# A nanobody against a 4Fe4S-binding SPASM domain-containing protein

The target is a 4Fe4S-binding SPASM domain-containing protein from a Thermoprotei archaeon.

Target sequence: MENSENKIIFHSKNHCPSLEACIILDLDTREVCKAIYERPTEDLIRRLNPKLRFTRNYDCIRPYSDYCEEIIILEK

Starting nanobody, numbered sequentially along the chain: QVQLVESGGGLVQAGGSLRLSCAASGSISSSHMMGWYRQAPGKQRELVAAIYKSGRLYYADSVKGRFTLSRDNAKNTVYLQMNSLKPEDTAVYYCNVFEGGDYWGQGTQVTVSS

Backbone model:
């Protein structure tokens, strides 16, 4: 895991409602988490600091990997 | 709670076959997803094969056509038949059940020699 001066990378293994929904509904997290869940997650963290941005590395996402690689960026 | 016990790992020559078994303490047919991950030294643990509650199967591209996942609900067991094994398949293989969270077995070593 690497952190830059304005970027933090997380490896998330916690309970994730989005992951569970995709597994139950037989949907691909690479598509669904990007299209549906990325923006609302970003909106939530922007309530803490409006300069925050959120994204994922969709080459490293559950269930295909054993964690989701998530990225928080502080914009100027 | 679900407890998982893997068996069937070992040492095999390239081109050979192994069959992994994972016995579960709970009903595997009620789980949202069950399957096998593997972790080679210095690498991330990756999903190899999974079976969903619907019966749909997933295989990683690297194992398609060589590995077959099956489920025996009467025995609460899933099997991973691994054919045409390659040295690159060398890893610790972990049984996994997803049901509101992940449940993991202890892992079984598979070593494929050239």
């Amino acid at each position: 895991m690497e952190n830059s001066e304005n970027k933090i990378i997380f490896h998330s293994k916690n309970h994730c409602p989005s992951l569970e929904a995709c597994i139950i509904l037989d949907l691909d997290t690479r598509e669904v988490c990007k299209a549906i869940y990325e923006r609302p997650t970003e909106d939530l963290i922007r309530r803490l600091n409006p300069k925050l941005r959120f994204t994922r590395n969709y080459d490293c996402i559950r269930p295909y990997s054993d964690y989701c690689e998530e990225i928080i960026i502080l914009e100027k | 709670q679900v407890q998982l016990v893997e068996s069937g790992g070992g040492l095999v020559q390239a081109g050979g076959s192994l069959r992994l078994s994972c016995a579960a303490s709970g009903s595997i047919s009620s789980s949202h997803m069950m399957g096998w991950y593997r972790q080679a030294p210095g690498k991330q643990r990756e999903l190899v094969a999974a079976i969903y509650k619907s019966g749909r199967l997933y295989y990683a591209d690297s194992v398609k056509g060589r590995f077959t996942l099956s489920r025996d609900n009467a025995k609460n067991t899933v099997y991973l038949q691994m054919n045409s094994l390659k040295p690159e398949d060398t890893a610790v293989y972990y049984c996994n059940v997803f049901e509101g969270g992940d449940y993991w077995g202890q892992g079984t070593q598979v070593t494929v020699s050239s």

Every structure and binding outcome here comes from prediction, and none has been measured.

## Aromatic side chains in CDR2 and CDR3

Q: The binder's Y58, in CDR2, rests against the target's Y64. What happens in the first round, with Y to G at position 58?

A: The design is predicted to bind far more weakly than the starting nanobody, which remains the baseline. It has no reliable docked position. Glycine has no side chain, so losing the contact between the two rings is a likely cause.

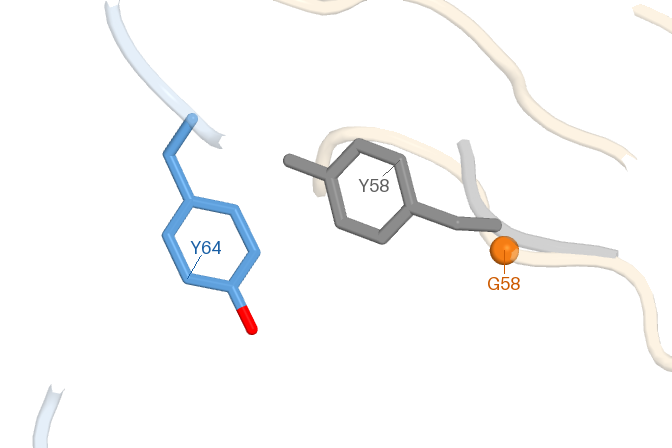
Y to G at position 58 beside target Y64, with the old side chain in gray, the new residue in orange and target residues in blue. In every panel, a dashed line is a polar contact in that particular model; the description keeps to bonds found in a majority of the models.

Q: In CDR3, the binder's F98 lies against L19, E20 and I23 of a target helix. How does F to L at position 98 fare?

A: The modelled interface deteriorates sharply, and the binder cannot be placed with confidence. Leucine is also hydrophobic, but it probably covers too little of the helix to replace a broad ring.

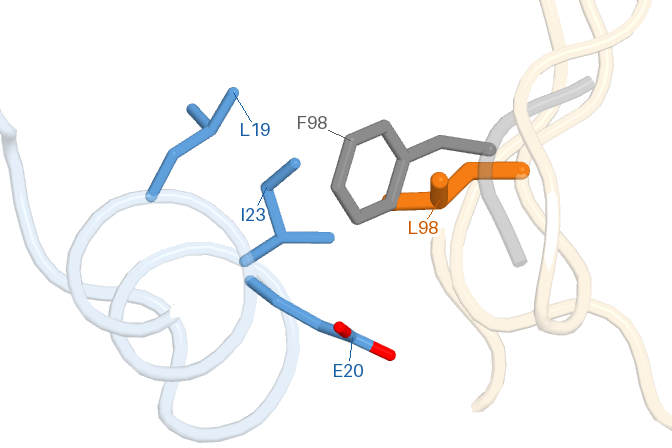
F to L at position 98, with target L19, E20 and I23.

## CDR2 and CDR1 around target I23, D26 and P63

Q: The binder's Y52, in CDR2, touches the target's I23. What follows from Y to R at position 52?

A: This design is expected to be a stronger binder and becomes the baseline. R52 hydrogen-bonds to the backbone of target C22 and L27, and lies against D26 in a salt bridge. The binder's R56 gains a hydrogen bond to the D26 backbone, while its W104 loses contact with target D66. Arginine's reach and hydrogen-bond donors seem to suit the carbonyls and acidic side chain near the helix end.

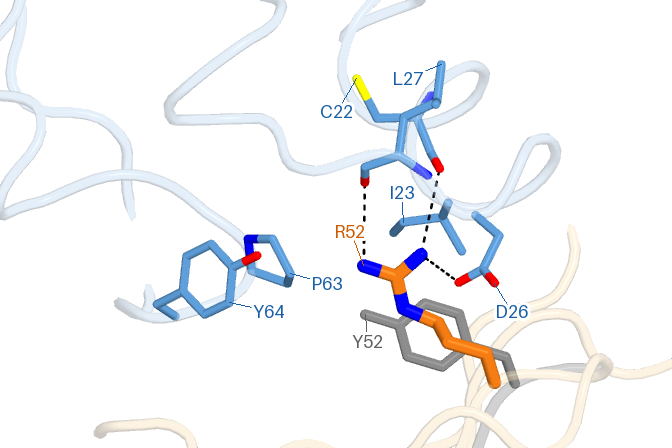
Y to R at position 52, with target C22, I23, D26 and L27.

Q: The binder's M33, in CDR1, sits against the target's P63. What does M to E at position 33 do?

A: The mutation is computed to be strongly unfavorable, with no dependable binding pose. A charge pressed against nonpolar proline would give up water without gaining a partner, which may explain the result.

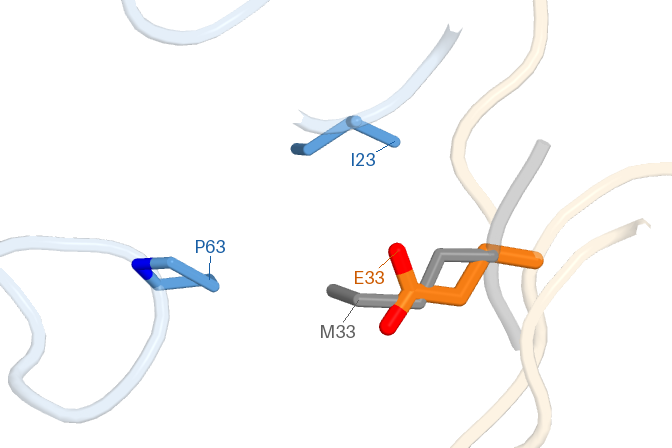
M to E at position 33, overlaid on the earlier pose, with target I23 and P63.

Q: With that same methionine against target P63, what about M to W at position 33?

A: Binding is predicted to be weaker, though the drop is smaller than with glutamate. Placement is again uncertain. Tryptophan keeps the site largely nonpolar, but its rigid bulk probably fits less well than flexible methionine.

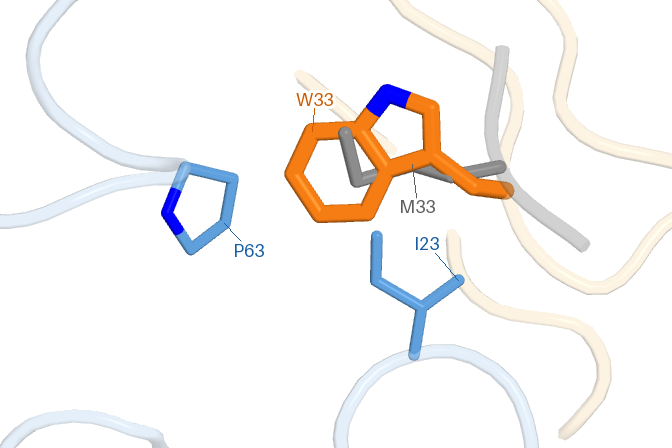
W replacing M at position 33, near target I23 and P63.

Q: The baseline's R52 engages target D26 and the backbone of C22 and L27. How does R to N at position 52 compare?

A: The variant is expected to be a much weaker binder, and no trustworthy pose emerges. Asparagine can donate hydrogen bonds, but it is neutral and probably too short to reach the same partners.

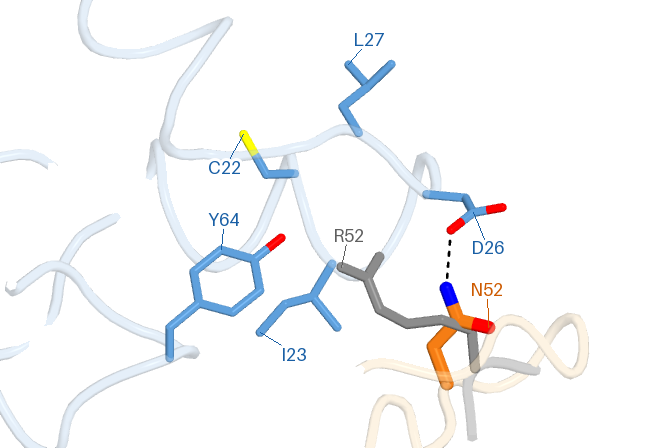
R to N at position 52, with target C22, D26 and L27.

Q: Starting again from those arginine contacts, what comes of R to S at position 52?

A: Here too the modelled interface deteriorates greatly, leaving the docking unresolved. A small hydroxyl seems unable to span the distance to the target backbone.

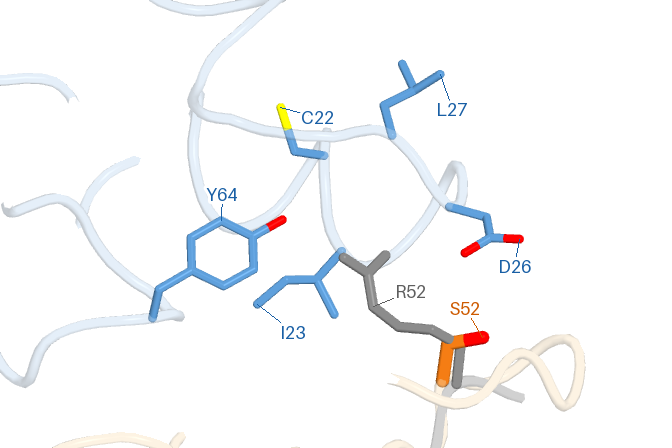
R to S at position 52, overlaid on the earlier pose, with target C22, D26 and L27.

Q: The binder's R56, also in CDR2, touches target D26, forms a salt bridge with it and hydrogen-bonds to its backbone. What is the effect of R to L at position 56?

A: The design is predicted to bind more tightly, and the mutation is carried forward. L56 still leans on D26 without the polar bonds, and the binder's F98 gains contact with target L19. With R52 already beside D26, a second positive charge may be unnecessary, although the contacts alone do not settle why leucine does better.

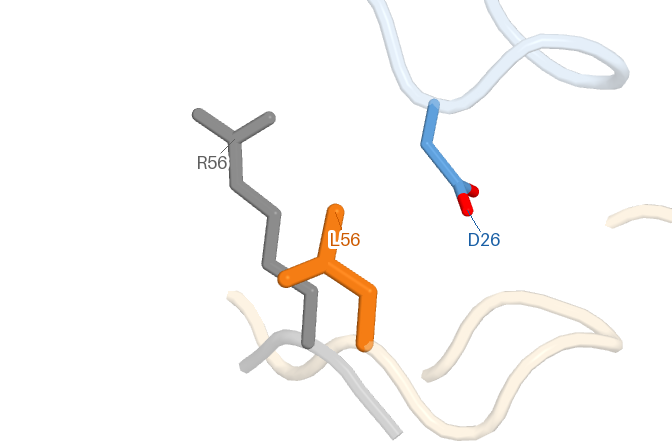
R to L at position 56, next to target D26.

## CDR3 around target H15 and E20

Q: In this baseline, the binder's F98 meets target L19, E20 and I23. How does F to L at position 98 turn out now?

A: Once more it is computed to be highly unfavorable, without a credible pose. The same result in two backgrounds supports the idea that this helix face needs the larger ring.

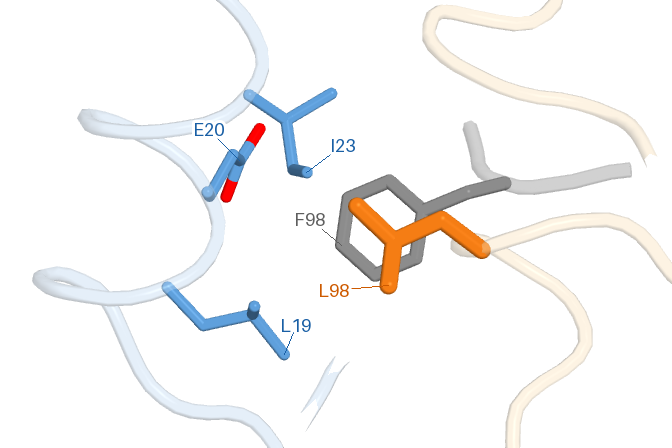
F to L at position 98 in the updated design, with target L19, E20 and I23.

Q: The binder's G101 makes no consistent contact with the target. What happens with G to L at position 101?

A: The modelled interface improves, and this design becomes the baseline. L101 settles against target H15. The binder's H32 now touches and hydrogen-bonds to target E20, and its Y37 gains contact with P63, while its Q44 loses a hydrogen bond to target Y67. Leucine probably supplies a nonpolar surface for the histidine ring and may also steady the loop.

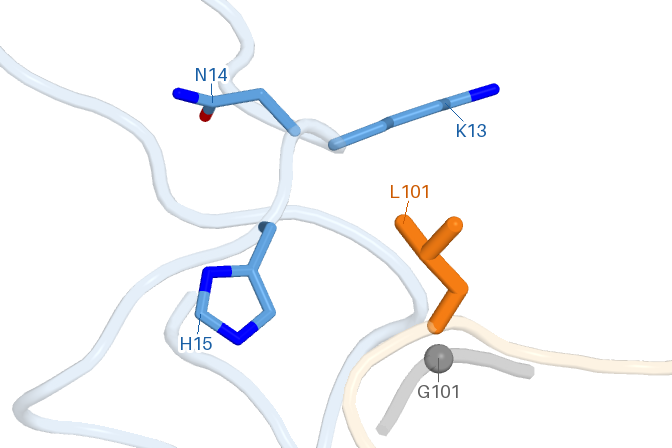
G to L at position 101, with target K13, N14 and H15.

Q: Next door, the binder's G100 only grazes target H15 and E20. What does G to Y at position 100 bring?

A: Much weaker binding is predicted. Y100 finds no lasting partner, and the binder loses the H32 contacts with target E20 and the Y37 packing against P63. Its R52 gains a hydrogen bond to the target's I23 backbone and a salt bridge with D26, apparently too little to compensate. The ring may force the loop or the whole binder to shift.

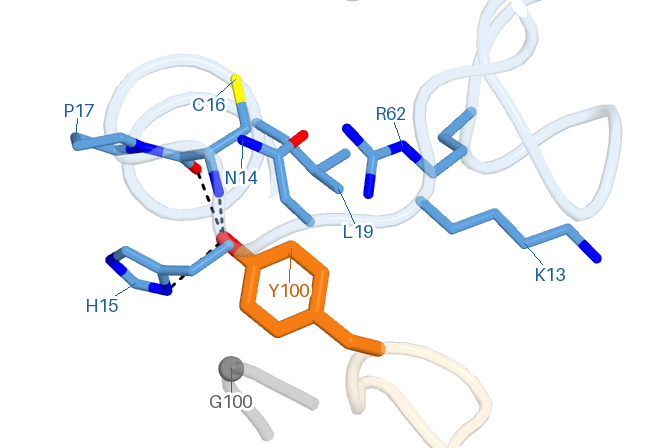
G to Y at position 100, with the earlier binder overlaid on the new pose, near target H15, P17, L19 and R62.

## Positions 52, 100 and 101 in CDR2 and CDR3

Q: The baseline's R52 hydrogen-bonds to the backbone of target C22 and L27 and rests against I23 and D26. What about R to T at position 52?

A: The mutation is computed to be very unfavorable, and the binder's location becomes uncertain. Threonine offers a hydroxyl and a methyl group, but both likely sit too close to its own backbone to replace those contacts.

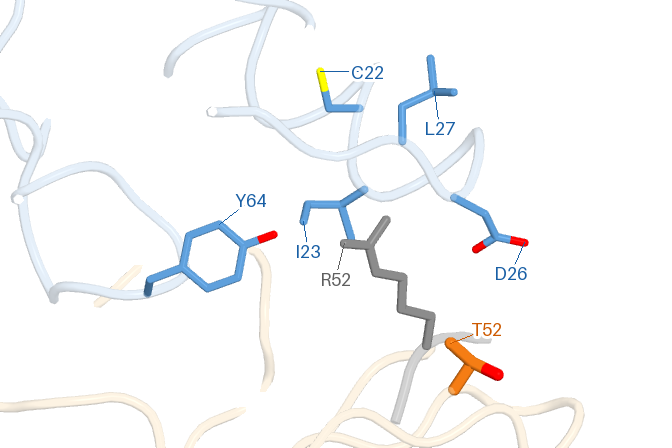
R to T at position 52, overlaid on the earlier pose, with target C22, I23, D26 and L27.

Q: From the same arginine contacts, what follows from restoring the original residue, R to Y at position 52?

A: The result is expected to be a far weaker binder, with no convincing pose. Tyrosine has length but lacks arginine's charge and multiple donors. It may have been tolerated at the start because the binder's R56 still paired with target D26, though that is not the only difference between the designs.

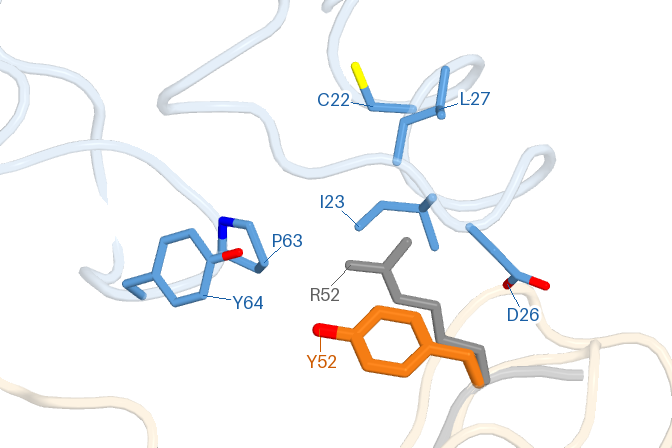
R to Y at position 52, overlaid on the earlier pose, with target C22, I23, D26 and L27.

Q: Back at the glycine that brushes target H15 and E20, how does G to F at position 100 fare?

A: The modelled interface deteriorates markedly. F100 holds no stable contact, and the gains and losses at the binder's R52, H32 and Y37 match those seen with tyrosine. This points to ring bulk or the loss of glycine's flexibility, rather than tyrosine's hydroxyl.

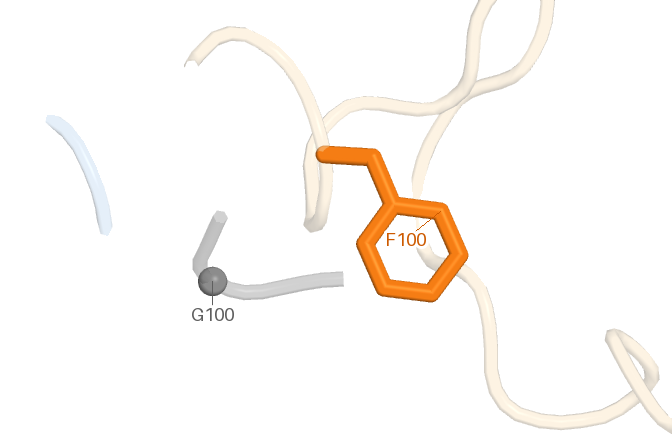
G to F at position 100, with the earlier binder overlaid on the new pose and no target residue near enough to show.

Q: The binder's R52 reaches target C22, I23, D26 and L27. What happens with R to A at position 52?

A: The design is predicted to bind much more weakly and cannot be docked reliably. A methyl group cannot hydrogen-bond, which fits the view that this site depends on arginine's long, polar side chain.

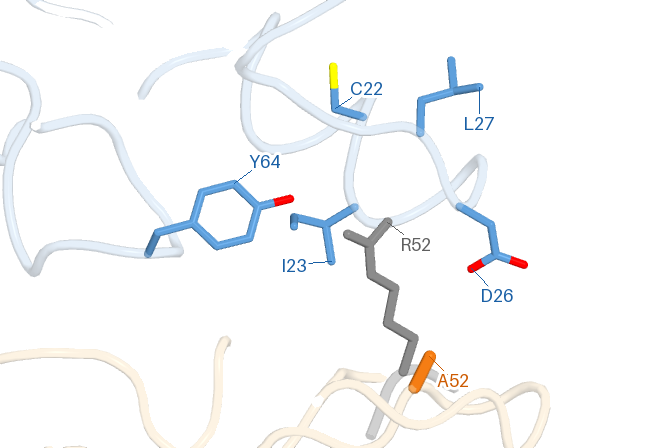
R to A at position 52, overlaid on the earlier pose, with target C22, I23, D26 and L27.

Q: The binder's L101 lies against target H15. What does L to I at position 101 change?

A: Predicted binding is essentially unchanged, and the baseline keeps leucine. I101 has no persistent target contact, so touching H15 may not be the whole benefit over glycine. Either side chain might help by restricting the loop.

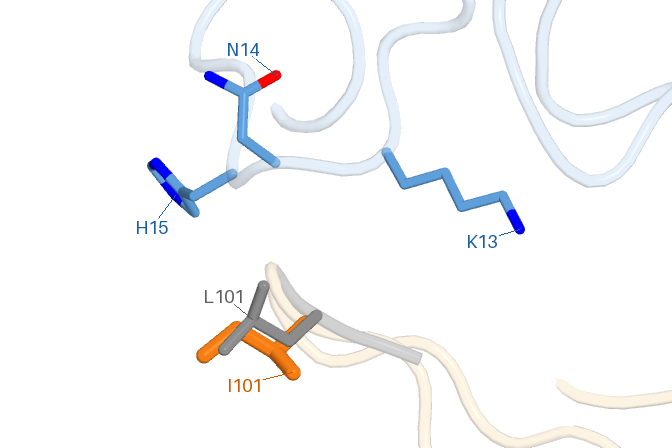
L to I at position 101, with target K13, N14 and H15.

## The whole interface

The best design carries Y to R at position 52, R to L at position 56 and G to L at position 101. It is predicted to bind far more tightly than the starting nanobody, and its modelled interface is moderately confident.

Final sequence: QVQLVESGGGLVQAGGSLRLSCAASGSISSSHMMGWYRQAPGKQRELVAAIRKSGLLYYADSVKGRFTLSRDNAKNTVYLQMNSLKPEDTAVYYCNVFEGLDYWGQGTQVTVSS

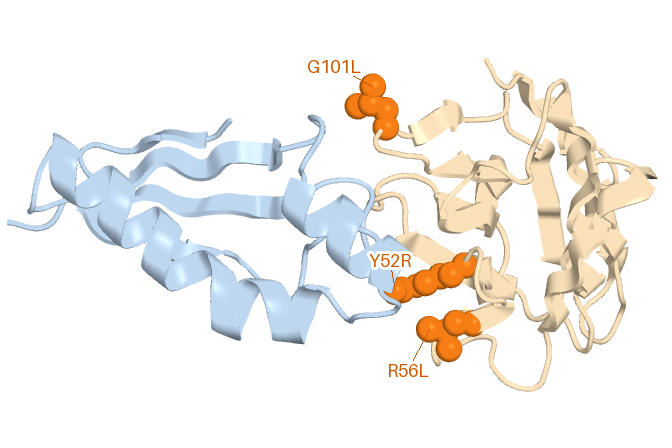
The final complex, with the target in pale blue, the binder in pale orange and the side chains that differ from the start as orange spheres.

Against this target, the predictions favor arginine at binder position 52, reaching target D26 and the backbone of C22 and L27. With it in place, they prefer leucine to a second arginine at 56. They also favor the binder's F98 across the target helix at L19, E20 and I23, its Y58 against target Y64, and its flexible M33 against target I23 and P63. In CDR3, glycine suits position 100, while leucine or isoleucine suits 101.

The binder's framework residues Y37, Q44, R45, L47 and W104 meet the target loop from P63 to Y67, and its H32 and S54 hydrogen-bond to target E20 and D26, respectively. None of these was varied, so their preferences remain open.

The predictions argue against shrinking the aromatic residues at binder positions 58 and 98, placing glutamate or tryptophan at 33, exchanging arginine at 52 for a short side chain or tyrosine, and adding an aromatic ring at 100.